# Reading a nanobody's interface with an MmcQ-like protein

The starting design, a 121-residue nanobody, sits on a largely helical, acidic face of its target, an MmcQ-like protein from an unclassified Phycicoccus.

Target sequence: MTGIEDVLRLGTELERSYPVHVRGRLKFRVGQIVYVAFSLDETIMGFAFPRDERAALVAGDPHTFSMPSASDLRFNWVHANLAALDPSEARELVVDAWRMVVPQKVSRAYDLTHPDGPG

Starting nanobody: QVQLVETGGGLVQPGGSLRLSCAASGFLSRRTLMGWARQVPGKGLEWVSYITRTGYADYQDSVKGRFTISRDNAKSTVYLQMNSLKPEDTAVYYCATARLRRWRYGGFDSWGQGTQVTVSS

Predicted structure:
């Protein structure tokens, strides 16, 4: 079972990443790009994910994952039910979302200091 | 850790069909997908198809409409039905596993010994 506290450290510590609150909702950004956003009740995590692969993600585990709202379908974006994730899976999803919004050299630098992945 | 054993390869004429099978044993995490990759002579290992535990399938463009992946969860077995085979499908076919996002660029966790498919007159 995963709550925001399991991933908040990543949102503050991943290179170029910072957390913000927008109308009470926690988001993680790199520059102006939101790559993770939480619902107001903190039960749903939206995160960057390739849109050409998200149907497979949702179909593979529709209890955990769901399609974004209609207005967000054009973006690389998908939703997860946090309670249905374990904390290590949630951290992995956050790191992979962050990789989509940073240069490759930044992503690779993370791998050199985290050979076992997000902890 | 998972062990993967492929069967069903062989020699077939263009336009023919083959069905590959992959028996899996051992542990496979719920987020790891099974599917098929192939080694075409002179090329690296490339993905062919994957299937989720719920039966959702995806294919590389060159095989869409000709190949069908399926699974039997009770037997821990995945199949690849290959129809309308072409000489360019000649390859060693591997049953493989990977996380979804790594599948399309060949970031496989495991693969079996491979089975040769040769499409030739």

Numbering runs sequentially along each chain, not by an antibody scheme. The structures and binding effects described here may be plausible, but all are computed, not measured.

In CDR1, R30 forms a salt bridge with target E89, while R31 bridges to target D61 and E89 and touches F65. In CDR2, Y50, T52, T54 and Y56 cover the target helix around A55, A56, A59 and G60. In CDR3, R99 and R104 pair with target E92 and D52, L100 rests on target A56 and L57, and R101 lies against target F49 and P50.

Every swap is in the nanobody, and each design is built on and compared with the baseline, the best design so far.

## 1. R104H

Problem: Is the R104H design predicted to lose or gain affinity?

Solution: It is predicted to lose a great deal. CDR3's R104 forms a salt bridge with target D52 and hydrogen-bonds to its backbone. Histidine, shorter and mostly neutral, probably cannot do the same, though the design cannot be placed reliably enough to tell.

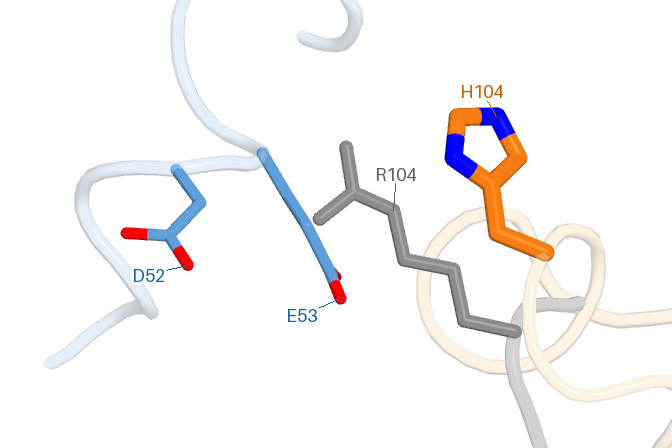
R104H beside target D52 and E53, with the old side chain gray, the new one orange and target residues blue. Here and below, any dashes link polar atoms that lie close in one sampled model; some don't hold up in repeat predictions, and the text doesn't count them.

## 2. R31H

Problem: Is R31H likely to hurt the interaction with the target?

Solution: Yes, it likely hurts badly. In CDR1, R31 reaches both target D61 and E89 while leaning on F65. No trustworthy pose emerges with histidine, so blaming the missing charge and reach is an inference.

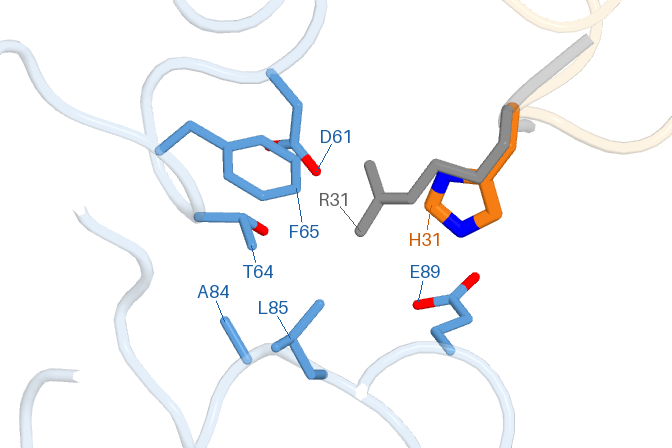
R31H, overlaid on the earlier pose, near target D61, F65 and E89.

## 3. R101G and Y105S

Problem: Are R101G and Y105S likely to make the binder stickier?

Solution: Yes, likely much stickier, and both swaps enter the baseline. R101's contacts with target F49 and P50 give way to a hydrogen bond from G101's backbone to target E53. Position 105 makes no lasting contact either way.

Binder L100 now touches target E53, and binder R99 gains a salt bridge to target D96, although it also nears the target's own R99. Binder R31 lets go of target D61. Glycine may let CDR3 settle closer, but neither swap is tested alone.

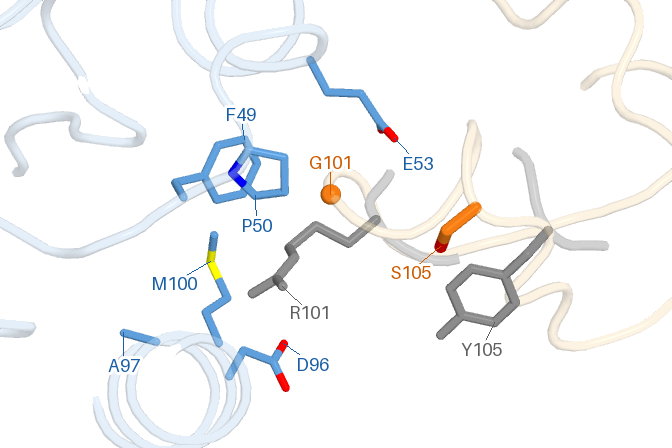
R101G and Y105S with target F49, P50, E53 and D96.

## 4. Y50L and L100I

Problem: Do Y50L and L100I together lose or gain affinity?

Solution: They bring a large predicted loss. In CDR2, Y50 rests on target A56, which leucine only grazes. In CDR3, I100 keeps target A56 and L57 but trades E53 for F49. Losing the ring's coverage may matter, though either swap could be responsible.

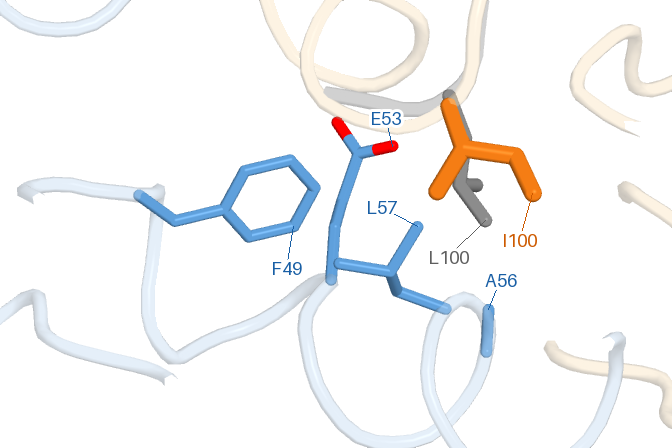
L100I among target F49, E53, A56 and L57.

## 5. R31I and L100W

Problem: Are R31I and L100W likely to hurt the interaction?

Solution: Yes, the predicted harm is severe. Isoleucine cannot reproduce R31's salt bridge to target E89, and tryptophan may crowd L100's place against target E53, A56 and L57. Without a dependable pose, both explanations stay tentative.

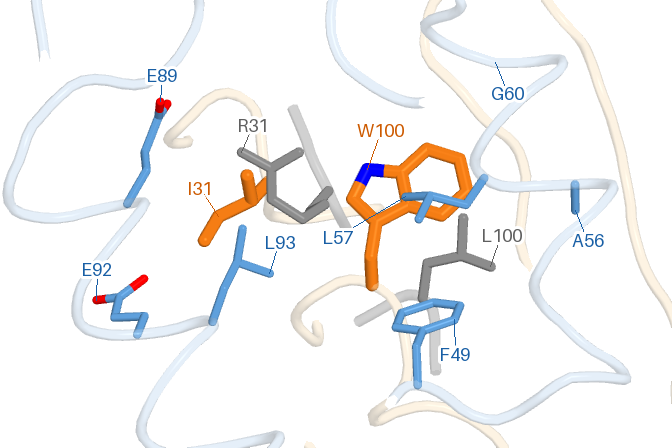
R31I and L100W near target A56, L57, E89 and L93.

## 6. T54N

Problem: Is T54N likely to make the binder stickier?

Solution: Yes, likely stickier, so N54 joins the baseline. At this CDR2 position, threonine and asparagine both hydrogen-bond to the backbone of target A59 and touch G60. The amide may offer better geometry, but the unchanged contacts do not explain the gain.

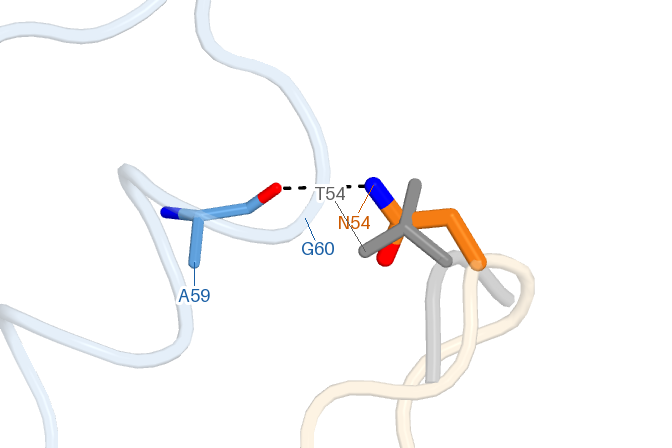
T54N beside target A59 and G60.

## 7. N54T, Y56K and R102I

Problem: Does combining N54T, Y56K and R102I lose or gain affinity?

Solution: Predicted affinity falls sharply, and the pose is uncertain. N54T undoes the previous gain. Y56K removes a CDR2 ring lying across target A55, A56 and A59. R102I, in CDR3, gives up a salt bridge to target D96, while removing a positive charge near target R99. The individual effects cannot be separated.

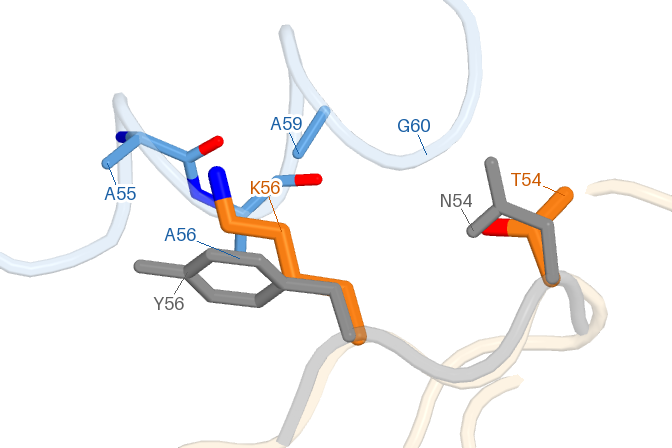
Y56K and N54T, overlaid on the earlier pose, with target A55, A56, A59 and G60.

## 8. Y50V

Problem: Is Y50V likely to hurt the interaction?

Solution: Yes, likely a great deal. Valine loses tyrosine's hold on target A56, and binder L100 slips off target E53. This single swap suggests that position 50 needs a large side chain to reach the helix, consistent with leucine's marginal contact in design 4.

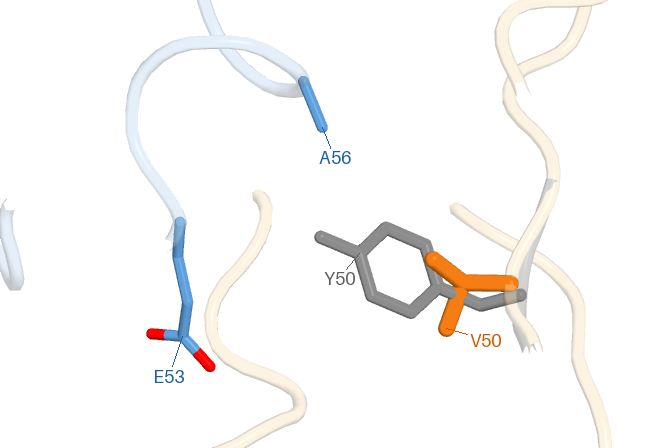
Y50V with target E53 and A56.

## 9. T52V

Problem: Is T52V likely to make the binder stickier?

Solution: No, likely far less sticky. In CDR2, T52 sits against target G60, whereas valine merely brushes A56 and G60. Binder R104 regains its bonds to target D52, but binder N54, R99 and L100 lose contacts with target G60, E92 and E53, respectively. Replacing a hydroxyl with a methyl seems to unsettle this baseline's fit.

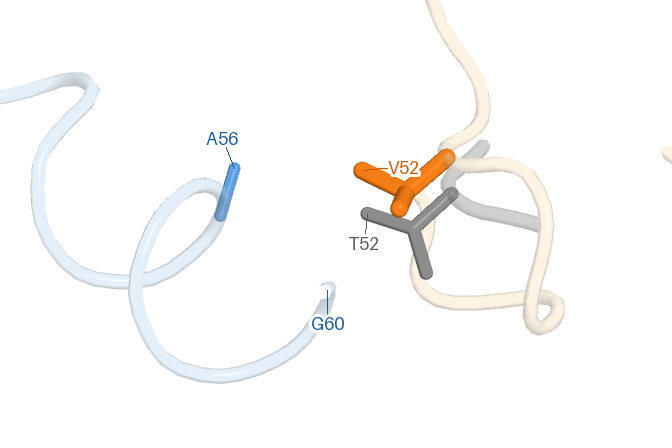
T52V beside target A56 and G60.

## 10. R30Y and R31H

Problem: Do R30Y and R31H lose or gain affinity?

Solution: A steep loss is predicted. In this baseline R30 bridges to target D61 and E89, while Y30 hardly reaches D61. R31 touches target L93, and H31 lies against F65 and E89 instead. Stripping CDR1 of both arginines plausibly leaves these acids without partners.

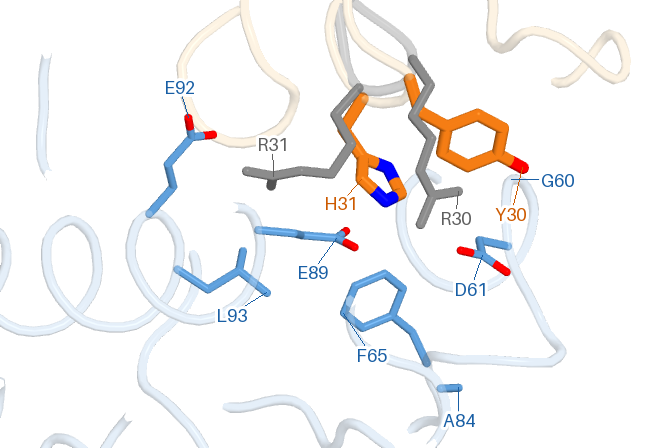
R30Y and R31H near target D61, F65, E89 and L93.

## 11. L100F and W103Y

Problem: Are L100F and W103Y likely to hurt the interaction?

Solution: Yes, they likely hurt it. In CDR3, F100 keeps leucine's contacts with target F49, A56 and L57 but loses E53. Y103 preserves tryptophan's backbone hydrogen bond to target E53. Binder R104 gains a salt bridge to target D52, while binder N54 leaves target G60. These mixed changes offer no clear cause.

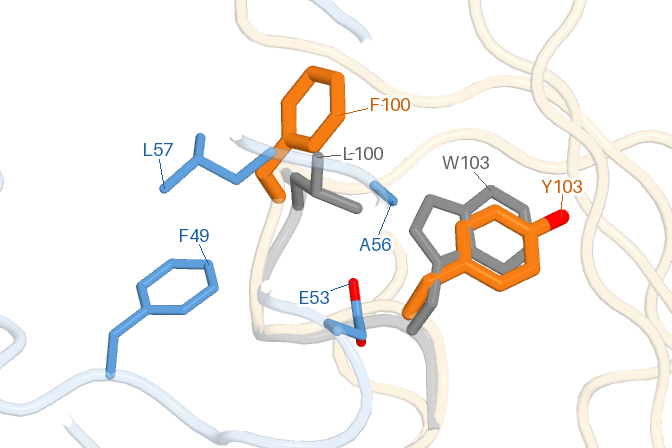
L100F and W103Y with target F49, E53, A56 and L57.

## 12. Y50S, T52E and G101V

Problem: Are Y50S, T52E and G101V likely to make the binder stickier?

Solution: No, likely much less sticky, and no reliable pose is found. Serine removes the ring on target A56. Glutamate brings negative charge beside target G60, on an already acidic face. Valine may hinder the backbone bond from position 101 to target E53. Any of these could contribute.

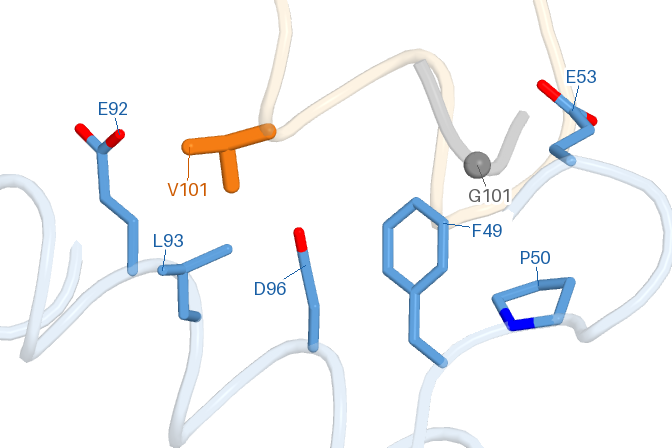
G101V, overlaid on the earlier pose, near target F49, P50, E53 and D96.

## 13. L28I

Problem: Does L28I lose or gain affinity?

Solution: Neither, as predicted affinity stays about level. This CDR1 position has no persistent target contact with either isomer, which probably explains the indifference. Binder R99 picks up a contact with target E92, but the baseline keeps L28.

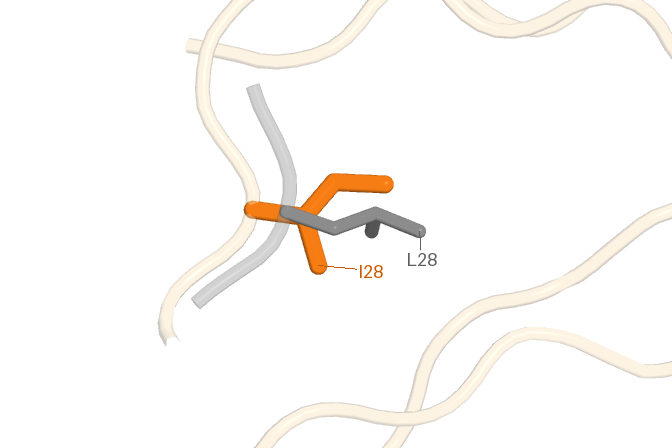
L28I, with no target residue close enough to draw.

## 14. T52V, L100P and W103F

Problem: Are T52V, L100P and W103F likely to hurt the interaction?

Solution: No, they should help, and all three enter the baseline. V52 again only skims target A56 and G60. P100 keeps target F49 and L57 but releases E53 and A56, and F103 retains the backbone bond to target E53. Binder Y50 now reaches target E53 and binder R104 bridges to target D52, while binder N54 leaves target G60.

Proline may stiffen CDR3 in a useful shape, but the gain belongs to the combination. Since T52V alone fares badly, its effect is either outweighed or altered here.

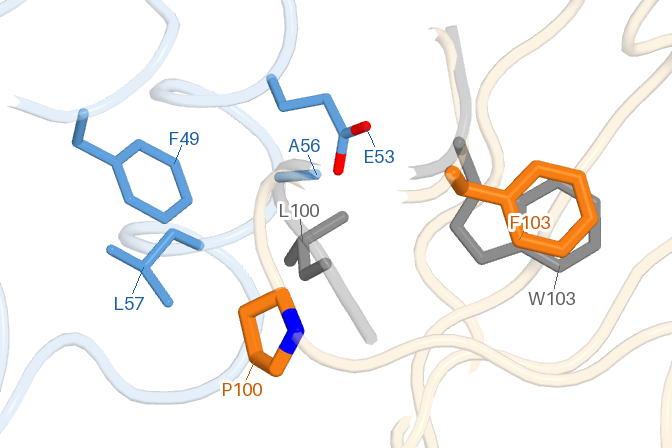
L100P and W103F with target F49, E53, A56 and L57.

## 15. N54L, P100L and G101Y

Problem: Are N54L, P100L and G101Y likely to make the binder stickier?

Solution: No, likely far less sticky. The pose shifts, with L54 touching target P62 in place of asparagine's hydrogen bond to A59. L100 keeps target L57 but trades F49 for G60. Y101 abandons the backbone bond to target E53, lying against E89, E92 and L93 and hydrogen-bonding to E92. Binder R31 finds target T64 and A84, but binder R99 loses target D96. The new contacts apparently cannot repay those lost.

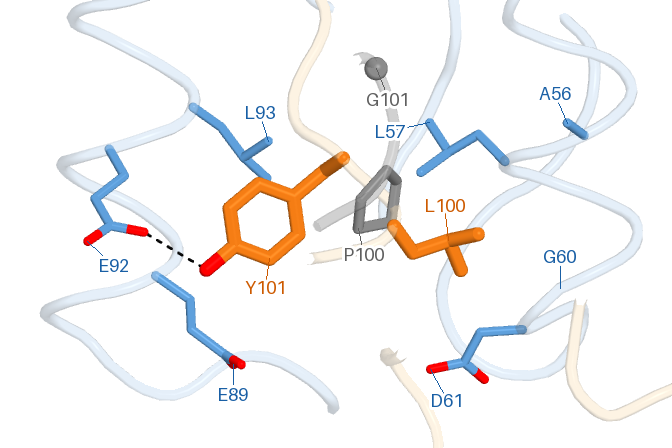
G101Y and P100L, with the old binder overlaid on the new pose, near target L57, G60, E89 and E92.

## 16. Y56F, G101D and R104L

Problem: Do Y56F, G101D and R104L lose or gain affinity?

Solution: The predicted loss is large, with no credible pose. Y56F removes only a hydroxyl from the ring over target A55, A56 and A59. G101D puts an acid near target E53, and R104L removes the charge paired with target D52. The charge changes are the likelier culprits, though none of the swaps is isolated.

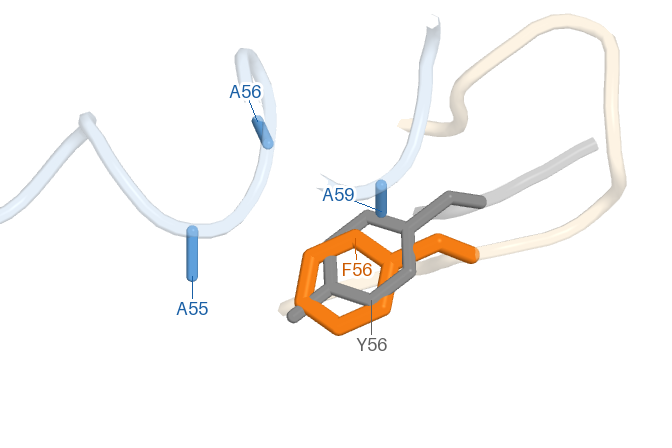
Y56F over target A55, A56 and A59.

## What this target wants

Design 14 is the best overall, carrying T52V, T54N, L100P, R101G, W103F and Y105S. It has a confidently modelled interface and is predicted to bind far better than the start.

Final nanobody: QVQLVETGGGLVQPGGSLRLSCAASGFLSRRTLMGWARQVPGKGLEWVSYIVRNGYADYQDSVKGRFTISRDNAKSTVYLQMNSLKPEDTAVYYCATARPGRFRSGGFDSWGQGTQVTVSS

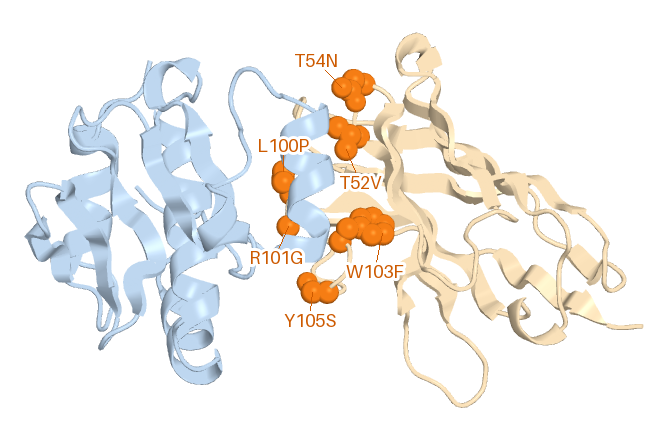
The final complex, with the target pale blue, the nanobody pale orange and the changed side chains as orange spheres.

The predictions favor arginines facing the target's acids: binder R30 and R31 at target D61 and E89, binder R99 and R102 at target E92 and D96, and binder R104 at target D52. Single swaps support this at positions 31 and 104.

Over the target's alanine-rich helix, they favor broad rings at binder positions 50 and 56, with the evidence firmest for Y50, and asparagine at 54 to meet the backbone of target A59. In CDR3, they favor compact P100 against target F49 and L57, alongside G101 and F103, with the backbones of 101, 103 and 104 bonding to target E53. These CDR3 swaps, like V52, succeed only in combinations.

The modelled losses argue against removing interface arginines that form salt bridges or shrinking Y50. More tentatively, they warn against adding acids or putting bulky side chains at positions 100 and 101.